# Fitting a minibinder to an arginine-rich face of VapC45

This site poses a problem of mixed chemistry. Hydrophobic side chains that invite burial lie among arginines, a lysine and exposed backbone groups, so a binder must cover a greasy patch while accommodating charge and hydrogen bonds around it. The target is a VapC45 PIN-like domain-containing protein from Micrococcales, and the binder has 93 residues.

Target sequence: MARGFAPVYFTDENALGLGKLLRRKGRDDVVYPGHESLPEVPLGTLDLDWMNVIGVRGYIVLTRDRRIRTRPAELLAYRENGIRSV

Starting binder: SDELVDMIIIVLDIFPLLSESYYEPLREIYLNLVSMLDKGGKISKKDERAFRNALRNLLNSVDNDPNISEKNKREVRKKVRRMARDFKKVLAQ

Predicted structure:
Amino acid sequence: MARGFAPVYFTDENALGLGKLLRRKGRDDVVYPGHESLPEVPLGTLDLDWMNVIGVRGYIVLTRDRRIRTRPAELLAYRENGIRSV
Amino acid sequence: SDELVDMIIIVLDIFPLLSESYYEPLREIYLNLVSMLDKGGKISKKDERAFRNALRNLLNSVDNDPNISEKNKREVRKKVRRMARDFKKVLAQ
Repeated sequence: MARGFAPVYFTDENALGLGKLLRRKGRDDVVYPGHESLPEVPLGTLDLDWMNVIGVRGYIVLTRDRRIRTRPAELLAYRENGIRSV
Repeated sequence: SDELVDMIIIVLDIFPLLSESYYEPLREIYLNLVSMLDKGGKISKKDERAFRNALRNLLNSVDNDPNISEKNKREVRKKVRRMARDFKKVLAQ
């Protein structure tokens, strides 16, 4: 089992303020739309587009809204893109 | 509010100590904290119960898992205790 790799966390635009706050508190393992390390995910990127990028990169998605986990279409998109979500 | 953000940071620090099988229980703790942060400081009895239950369930699972090193079990316990202390401060506000 590959232990010791530090995860990278992604906050979507609904959690952008939280993502920026976490970085301000020193968490450089948190990224979000518009961050320089994600040129493929500028601000305004549609959910389906960033889910593909984030799924490929293996980042852990930090959401702000419990509803994203209760809607069937959104759960399907998460699974189809291999999203590692909290 | 500062305490809630500090507790979210603690959750992020727990992730690398545990395998991916723990992401679901860690997600529950994280989402409870985000919900409290979104509510601006008023914490219902239901919120308090859900958060404490999620912490207890995490500790029980970790303590009983033979695949987690004793070092990592100690680190998780320490971090959970710190979250519980921070939570008491939030409740006192």

All structures and binding outcomes here are computed, not measured. Each trial mutates the parent, meaning the best design so far. Mutations always refer to the binder, and target residues are identified as such.

## The contact faces of helices 1 and 2

Trial 1 makes D13L in helix 1, which is predicted to leave the binder inferior to the parent at binding the target. D13 forms a salt bridge with target R27, whereas leucine can only rest against that arginine. Binder E20 also loses its bridge to target R84. Nonpolar contact seems a poor substitute for the charge pair.

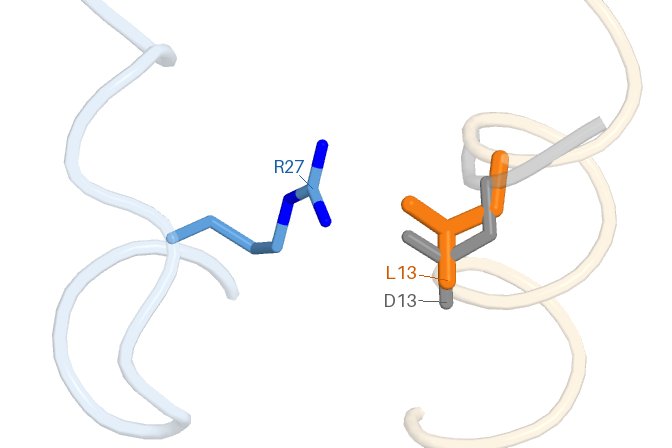
D13L beside target R27, with the old side chain gray, the new one orange and target residues blue. Only one of the repeated predictions is pictured each time, with dashes for its possible hydrogen bonds; the text follows the consensus of the predictions, so the two can differ.

Trial 2 combines E24V, R27A and Y30N in helix 2, and binding is predicted to be worse. E24's salt bridge to target R69 disappears, as do binder R27's contacts with target R69 and V86. Y30 lies against target L18, L62 and V86 and hydrogen-bonds to the target's T63 backbone, while asparagine merely grazes L62. Any of these losses could contribute.

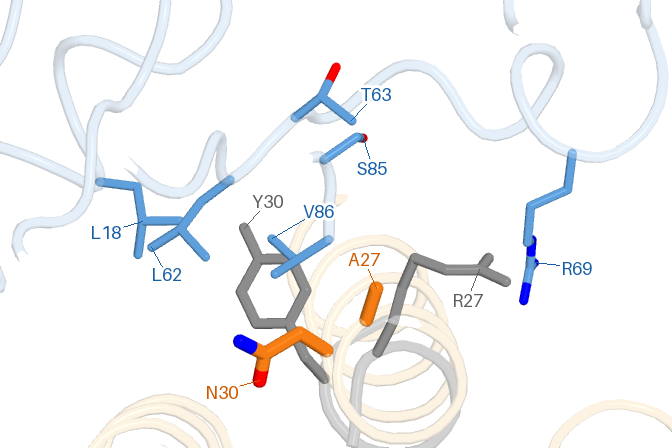
Y30N and R27A with target L18, L62, T63, R69 and V86.

Trial 3 sets L12I, F15W and E20R against the parent, and the two designs are expected to bind about equally. I12 still touches target Y9 and L62 but lacks leucine's backbone hydrogen bond to Y9. W15 keeps target V86 and trades Y9 for I60, while R20 gives up the bridge to target R84. The parent is retained.

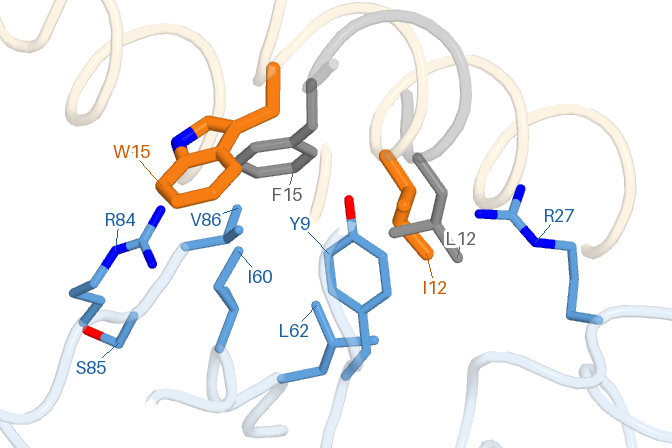
L12I and F15W with target Y9, I60, L62 and V86.

In trial 4, swap in Y30Q and the modelled binder ends up weaker. Glutamine preserves the hydrogen bond to the target's T63 backbone but loses the ring's contacts with target L18, L62 and V86. That bond alone is apparently insufficient.

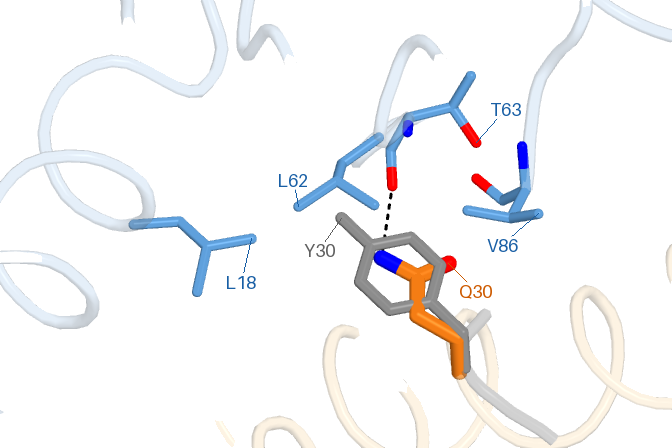
Y30Q with target L18, L62, T63 and V86.

Trial 5 introduces I9L, L12Y and F15Y, which make computed binding far inferior. In the parent, these helix 1 positions cover target Y9, L22, K25, R27, L62 and V86. The variant cannot be placed reliably on the target, so there are no new contacts to interpret. Crowding by Y12 is one possibility.

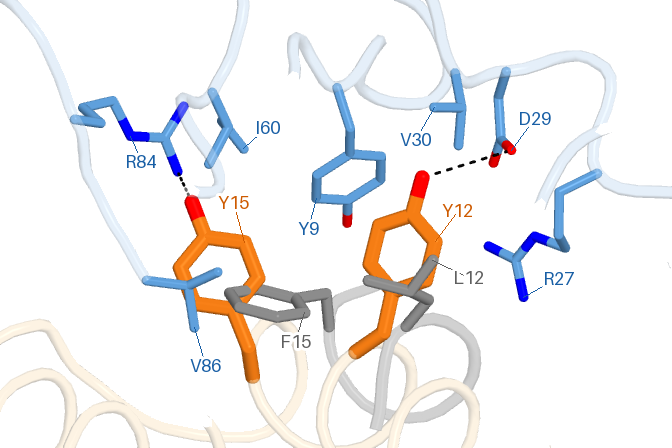
L12Y and F15Y near target Y9, R27 and V86.

Trial 6 tests L12R, Y23F and R27S, and predicted binding is far worse. Again, no dependable complex emerges. R12 would bring positive charge beside target R27, F23 lacks the hydroxyl for bonding to target R84, and S27 is much shorter than the arginine that reaches target R69 and V86. Their effects cannot be separated.

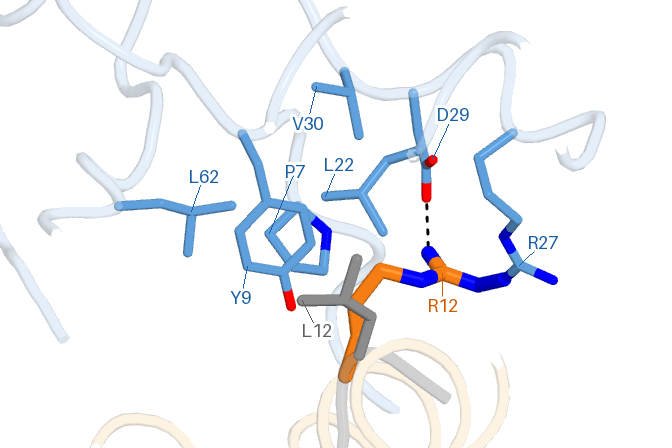
L12R near target Y9, R27 and L62.

## Around target R84, S85 and V86

Trial 7 compares Y23R, in helix 2, with the parent, and the variant is predicted to bind far more tightly. Tyrosine touches target I60 and hydrogen-bonds to target R84. Arginine gives up both and sits near R84's like charge, and binder E20 loses its salt bridge. Binder R27 does gain a hydrogen bond to the target's S85 backbone, but the contacts do not readily explain so large a gain. Y23R is carried forward.

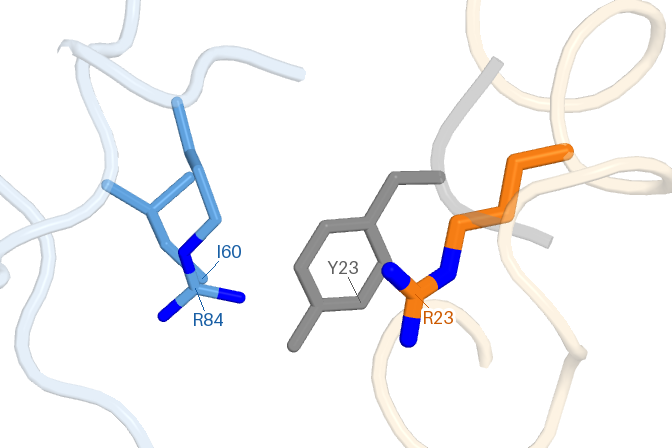
Y23R with target I60 and R84.

With F15I in trial 8, the binder is expected to bind much like the parent. F15, now against target I60 and V86, gives way to an isoleucine touching target Y9. Binder R27 moves its hydrogen bond from the target's S85 backbone to that of V86, and E20 regains its bridge. These exchanges may balance, and the parent stands.

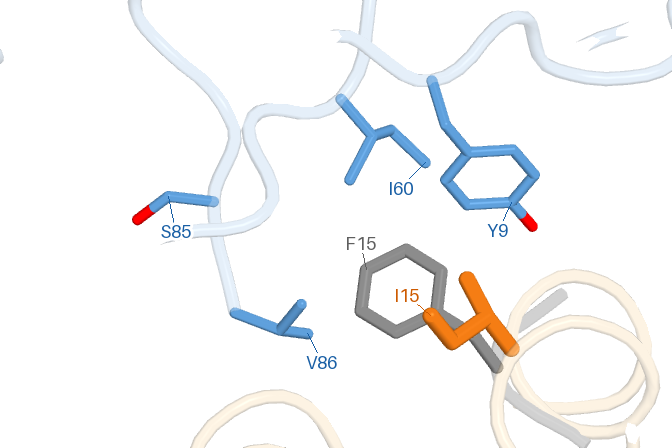
F15I with target Y9, I60 and V86.

## The patch at target L18 and L62

In trial 9, R23Y, Y30F and K79F make the binder far inferior in predicted affinity. Y23 recovers its old contacts, while binder R27 loses its bond to target S85. F30 keeps target L18 and L62 but loses V86 and, having no hydroxyl, the T63 bond. Position 79 in helix 4 makes no lasting contact either way. Undoing Y23R probably accounts for much of the drop, though F30 may add to it.

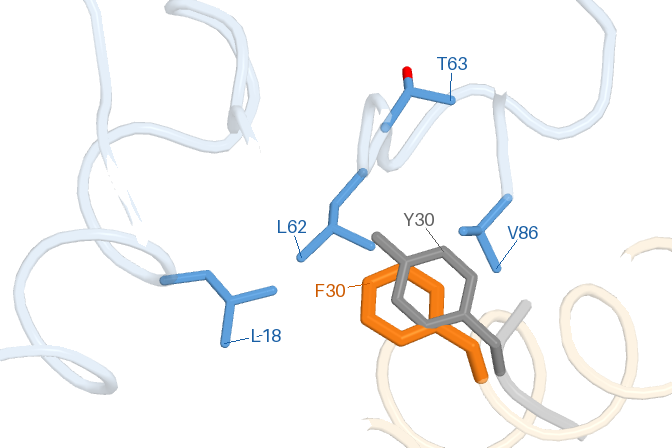
Y30F with target L18, L62, T63 and V86.

Trial 10 brings together I9M, F15I and Y30W, and computed binding is better. M9 keeps isoleucine's contacts with target L22, K25 and R27, though not its backbone hydrogen bond. I15 touches target Y9 and V86. W30 preserves all of tyrosine's partners, with a broader ring and an NH able to bond to the target's T63 backbone. Binder E20 also regains target R84. No single mutation can take the credit, and all three enter the new parent.

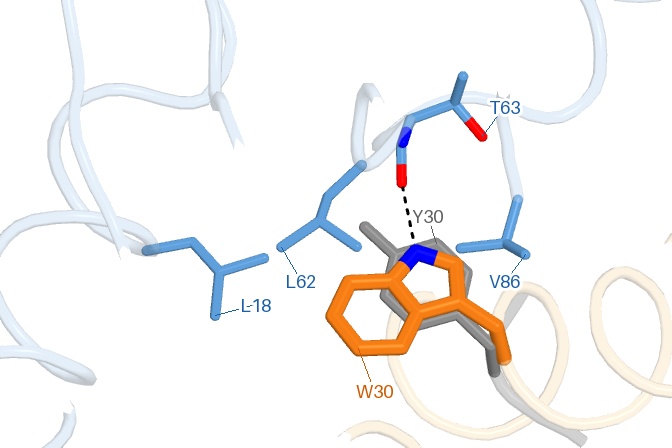
Y30W with target L18, L62, T63 and V86.

## The margins of the interface

Trial 11 pits S21Q against the parent, and they are predicted to bind about the same. Neither side chain at this loop position steadily engages the target, which plausibly explains the tie. The parent keeps serine.

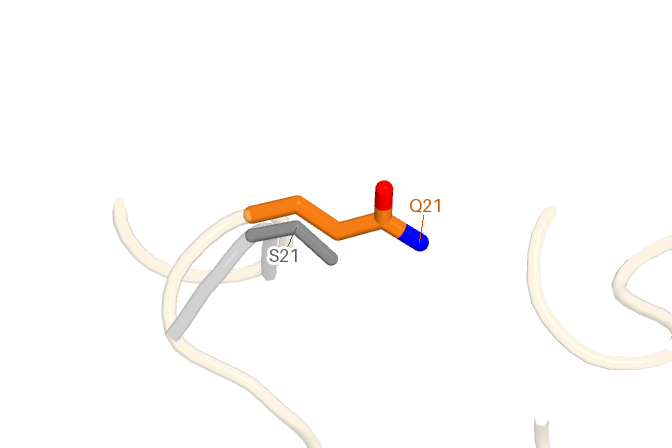
S21Q, with no target residue close enough to be drawn.

Put in L37D for trial 12 and expected binding stays level with the parent's. This helix 2 leucine only brushes target L18 and L21, and aspartate makes no lasting contact, so little seems to be at stake. The mutation is not adopted.

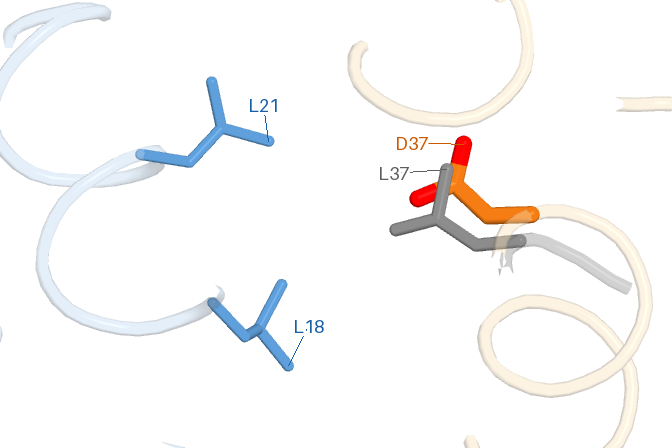
L37D near target L18 and L21.

## Along the two helices

Trial 13 makes L12Q, L17F and E28L, and the variant is predicted to have lower affinity than the parent. Q12 retains the backbone hydrogen bond to target Y9 but no longer nestles against it, and binder M9 loses target L22. L28 cannot form glutamate's salt bridge with target R66. Position 17 stays out of contact, so the changes at 12 and 28 are the likelier causes.

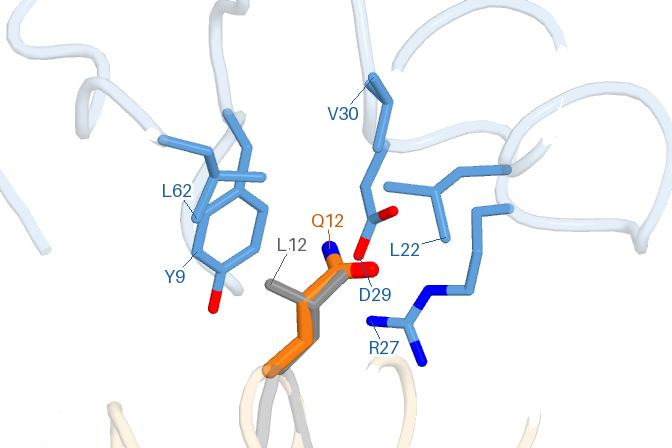
L12Q with target Y9, L22, R27 and L62.

Trial 14 tests D2E, M9F and L31W, and modelled binding is roughly equivalent. E2 loses aspartate's bridge to target K25, while F9 keeps methionine's partners. Where L31 touches target R66, tryptophan also reaches target D65 and R69 and hydrogen-bonds to T63. Losses at binder E20, R23 and N32 may offset this wider footprint. The parent is unchanged.

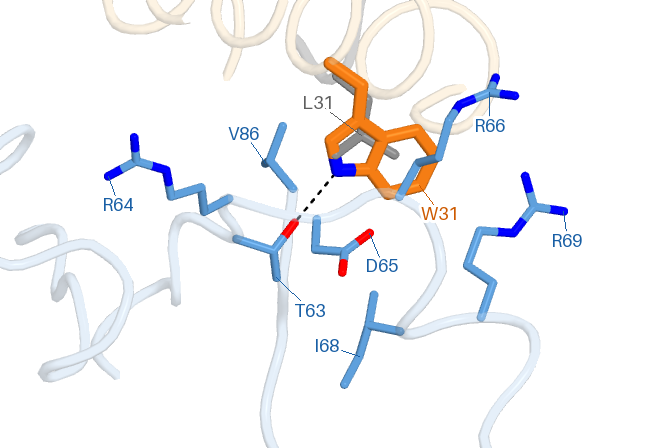
L31W with target T63, D65, R66 and R69.

Trial 15 compares M9A, W30K and I68V with the parent, and predicted binding is about the same. A9 retains only target R27, but binder V5 picks up target L22 and D6 bridges to target K25. K30 loses target L18 and L62, yet still touches V86 and hydrogen-bonds to T63 and the backbones of T63 and V86. Polar bonding may thus compensate for the missing ring. Loop position 68 stays out of contact, and none of the three is kept.

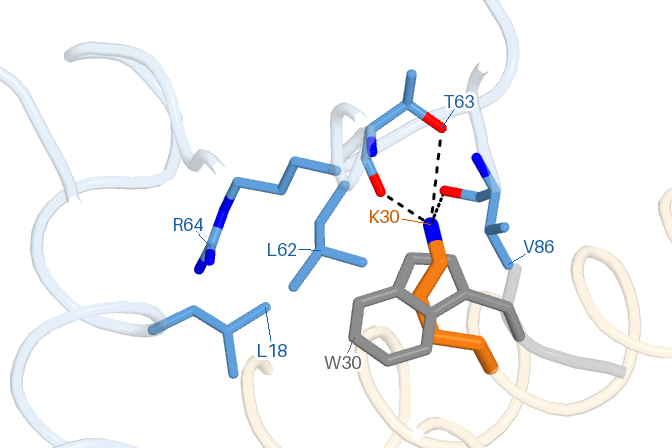
W30K with target L18, L62, T63 and V86.

## Helix 2 beside target R69 and V86

Introduce L31S in trial 16 and the binder is expected to match the parent's affinity. Leucine's contact with target R66 is exchanged for a hydrogen bond to target R69, apparently an even trade. The parent stands.

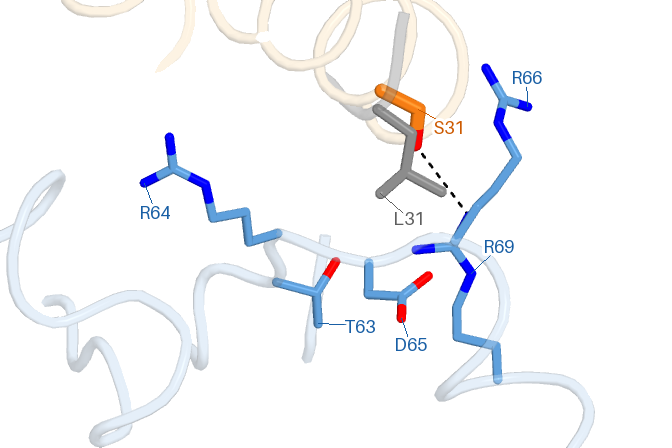
L31S with target R66 and R69.

In trial 17, I29V, W30F and A92E are predicted to make binding inferior. Positions 29 and 92 have no steady target contact before or after. As in trial 9, F30 touches target L18 and L62 but loses V86 and the T63 backbone bond, making it the likeliest cause, although it is not tested alone.

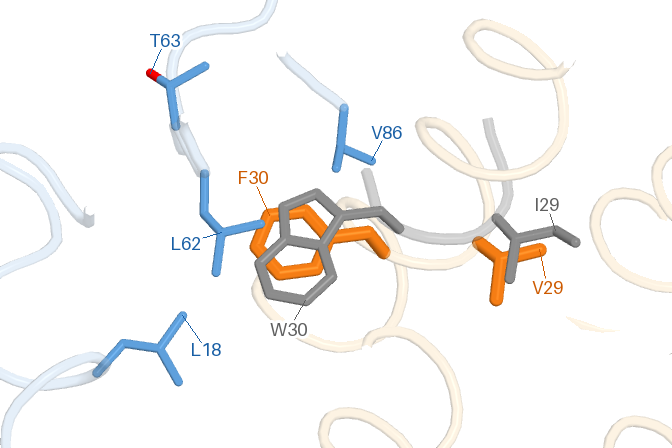
W30F and I29V with target L18, L62, T63 and V86.

Trial 18 tests R27I, and computed binding is worse. Isoleucine keeps the contacts with target R69 and V86 and removes a like charge near R69. However, it cannot make arginine's hydrogen bond to the target's S85 backbone, and binder N32 loses its bond to target R66. The hydrogen bonding seems to outweigh any repulsion.

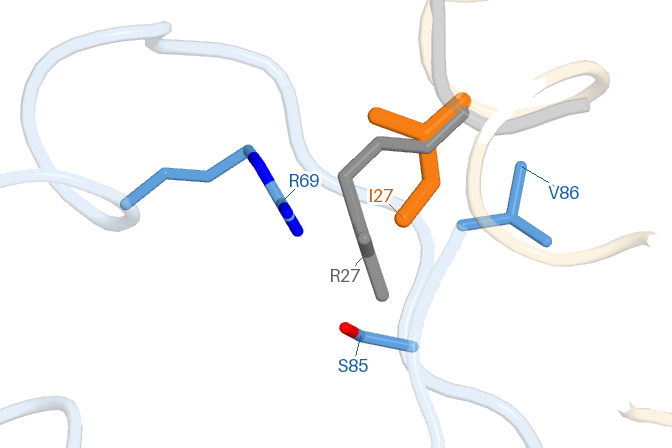
R27I with target R69, S85 and V86.

## What the target asks of a binder

The best design comes from trial 10 and carries I9M, F15I, Y23R and Y30W. Its complex is modelled with confidence, and it is predicted to bind far better than the start.

Final binder: SDELVDMIMIVLDIIPLLSESYREPLREIWLNLVSMLDKGGKISKKDERAFRNALRNLLNSVDNDPNISEKNKREVRKKVRRMARDFKKVLAQ

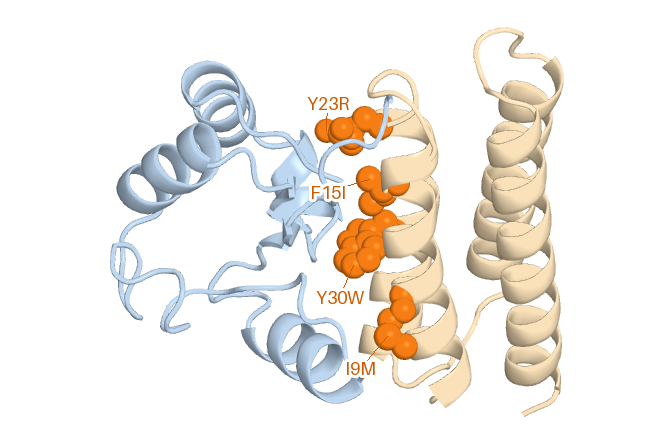
The final complex, with the target pale blue, the binder pale orange and side chains that differ from the start as orange spheres.

At binder position 30, the predictions favor a long or large side chain that both touches target V86 and hydrogen-bonds to the target's T63 backbone. Tryptophan and tyrosine do so, and lysine holds level in one combination. Glutamine, asparagine and phenylalanine each miss at least one of these interactions and appear only in designs predicted to bind more weakly.

The predictions also favor arginine at binder positions 23 and 27, even beside target arginines, and aspartate at 13 to pair with target R27. Helix 1 appears to suit leucine or isoleucine at 12 and a hydrophobic residue at 15. Acidic residues at 2, 20, 28 and 38 pair with target K25, R84, R66 and R64, though none is tested alone. Binder positions 9, 21, 31 and 37 look more permissive.

The changes to avoid, on these predictions, are restoring tyrosine at 23, replacing binder D13 or R27 with a purely hydrophobic side chain and, less certainly, placing a polar or bulky residue at 12.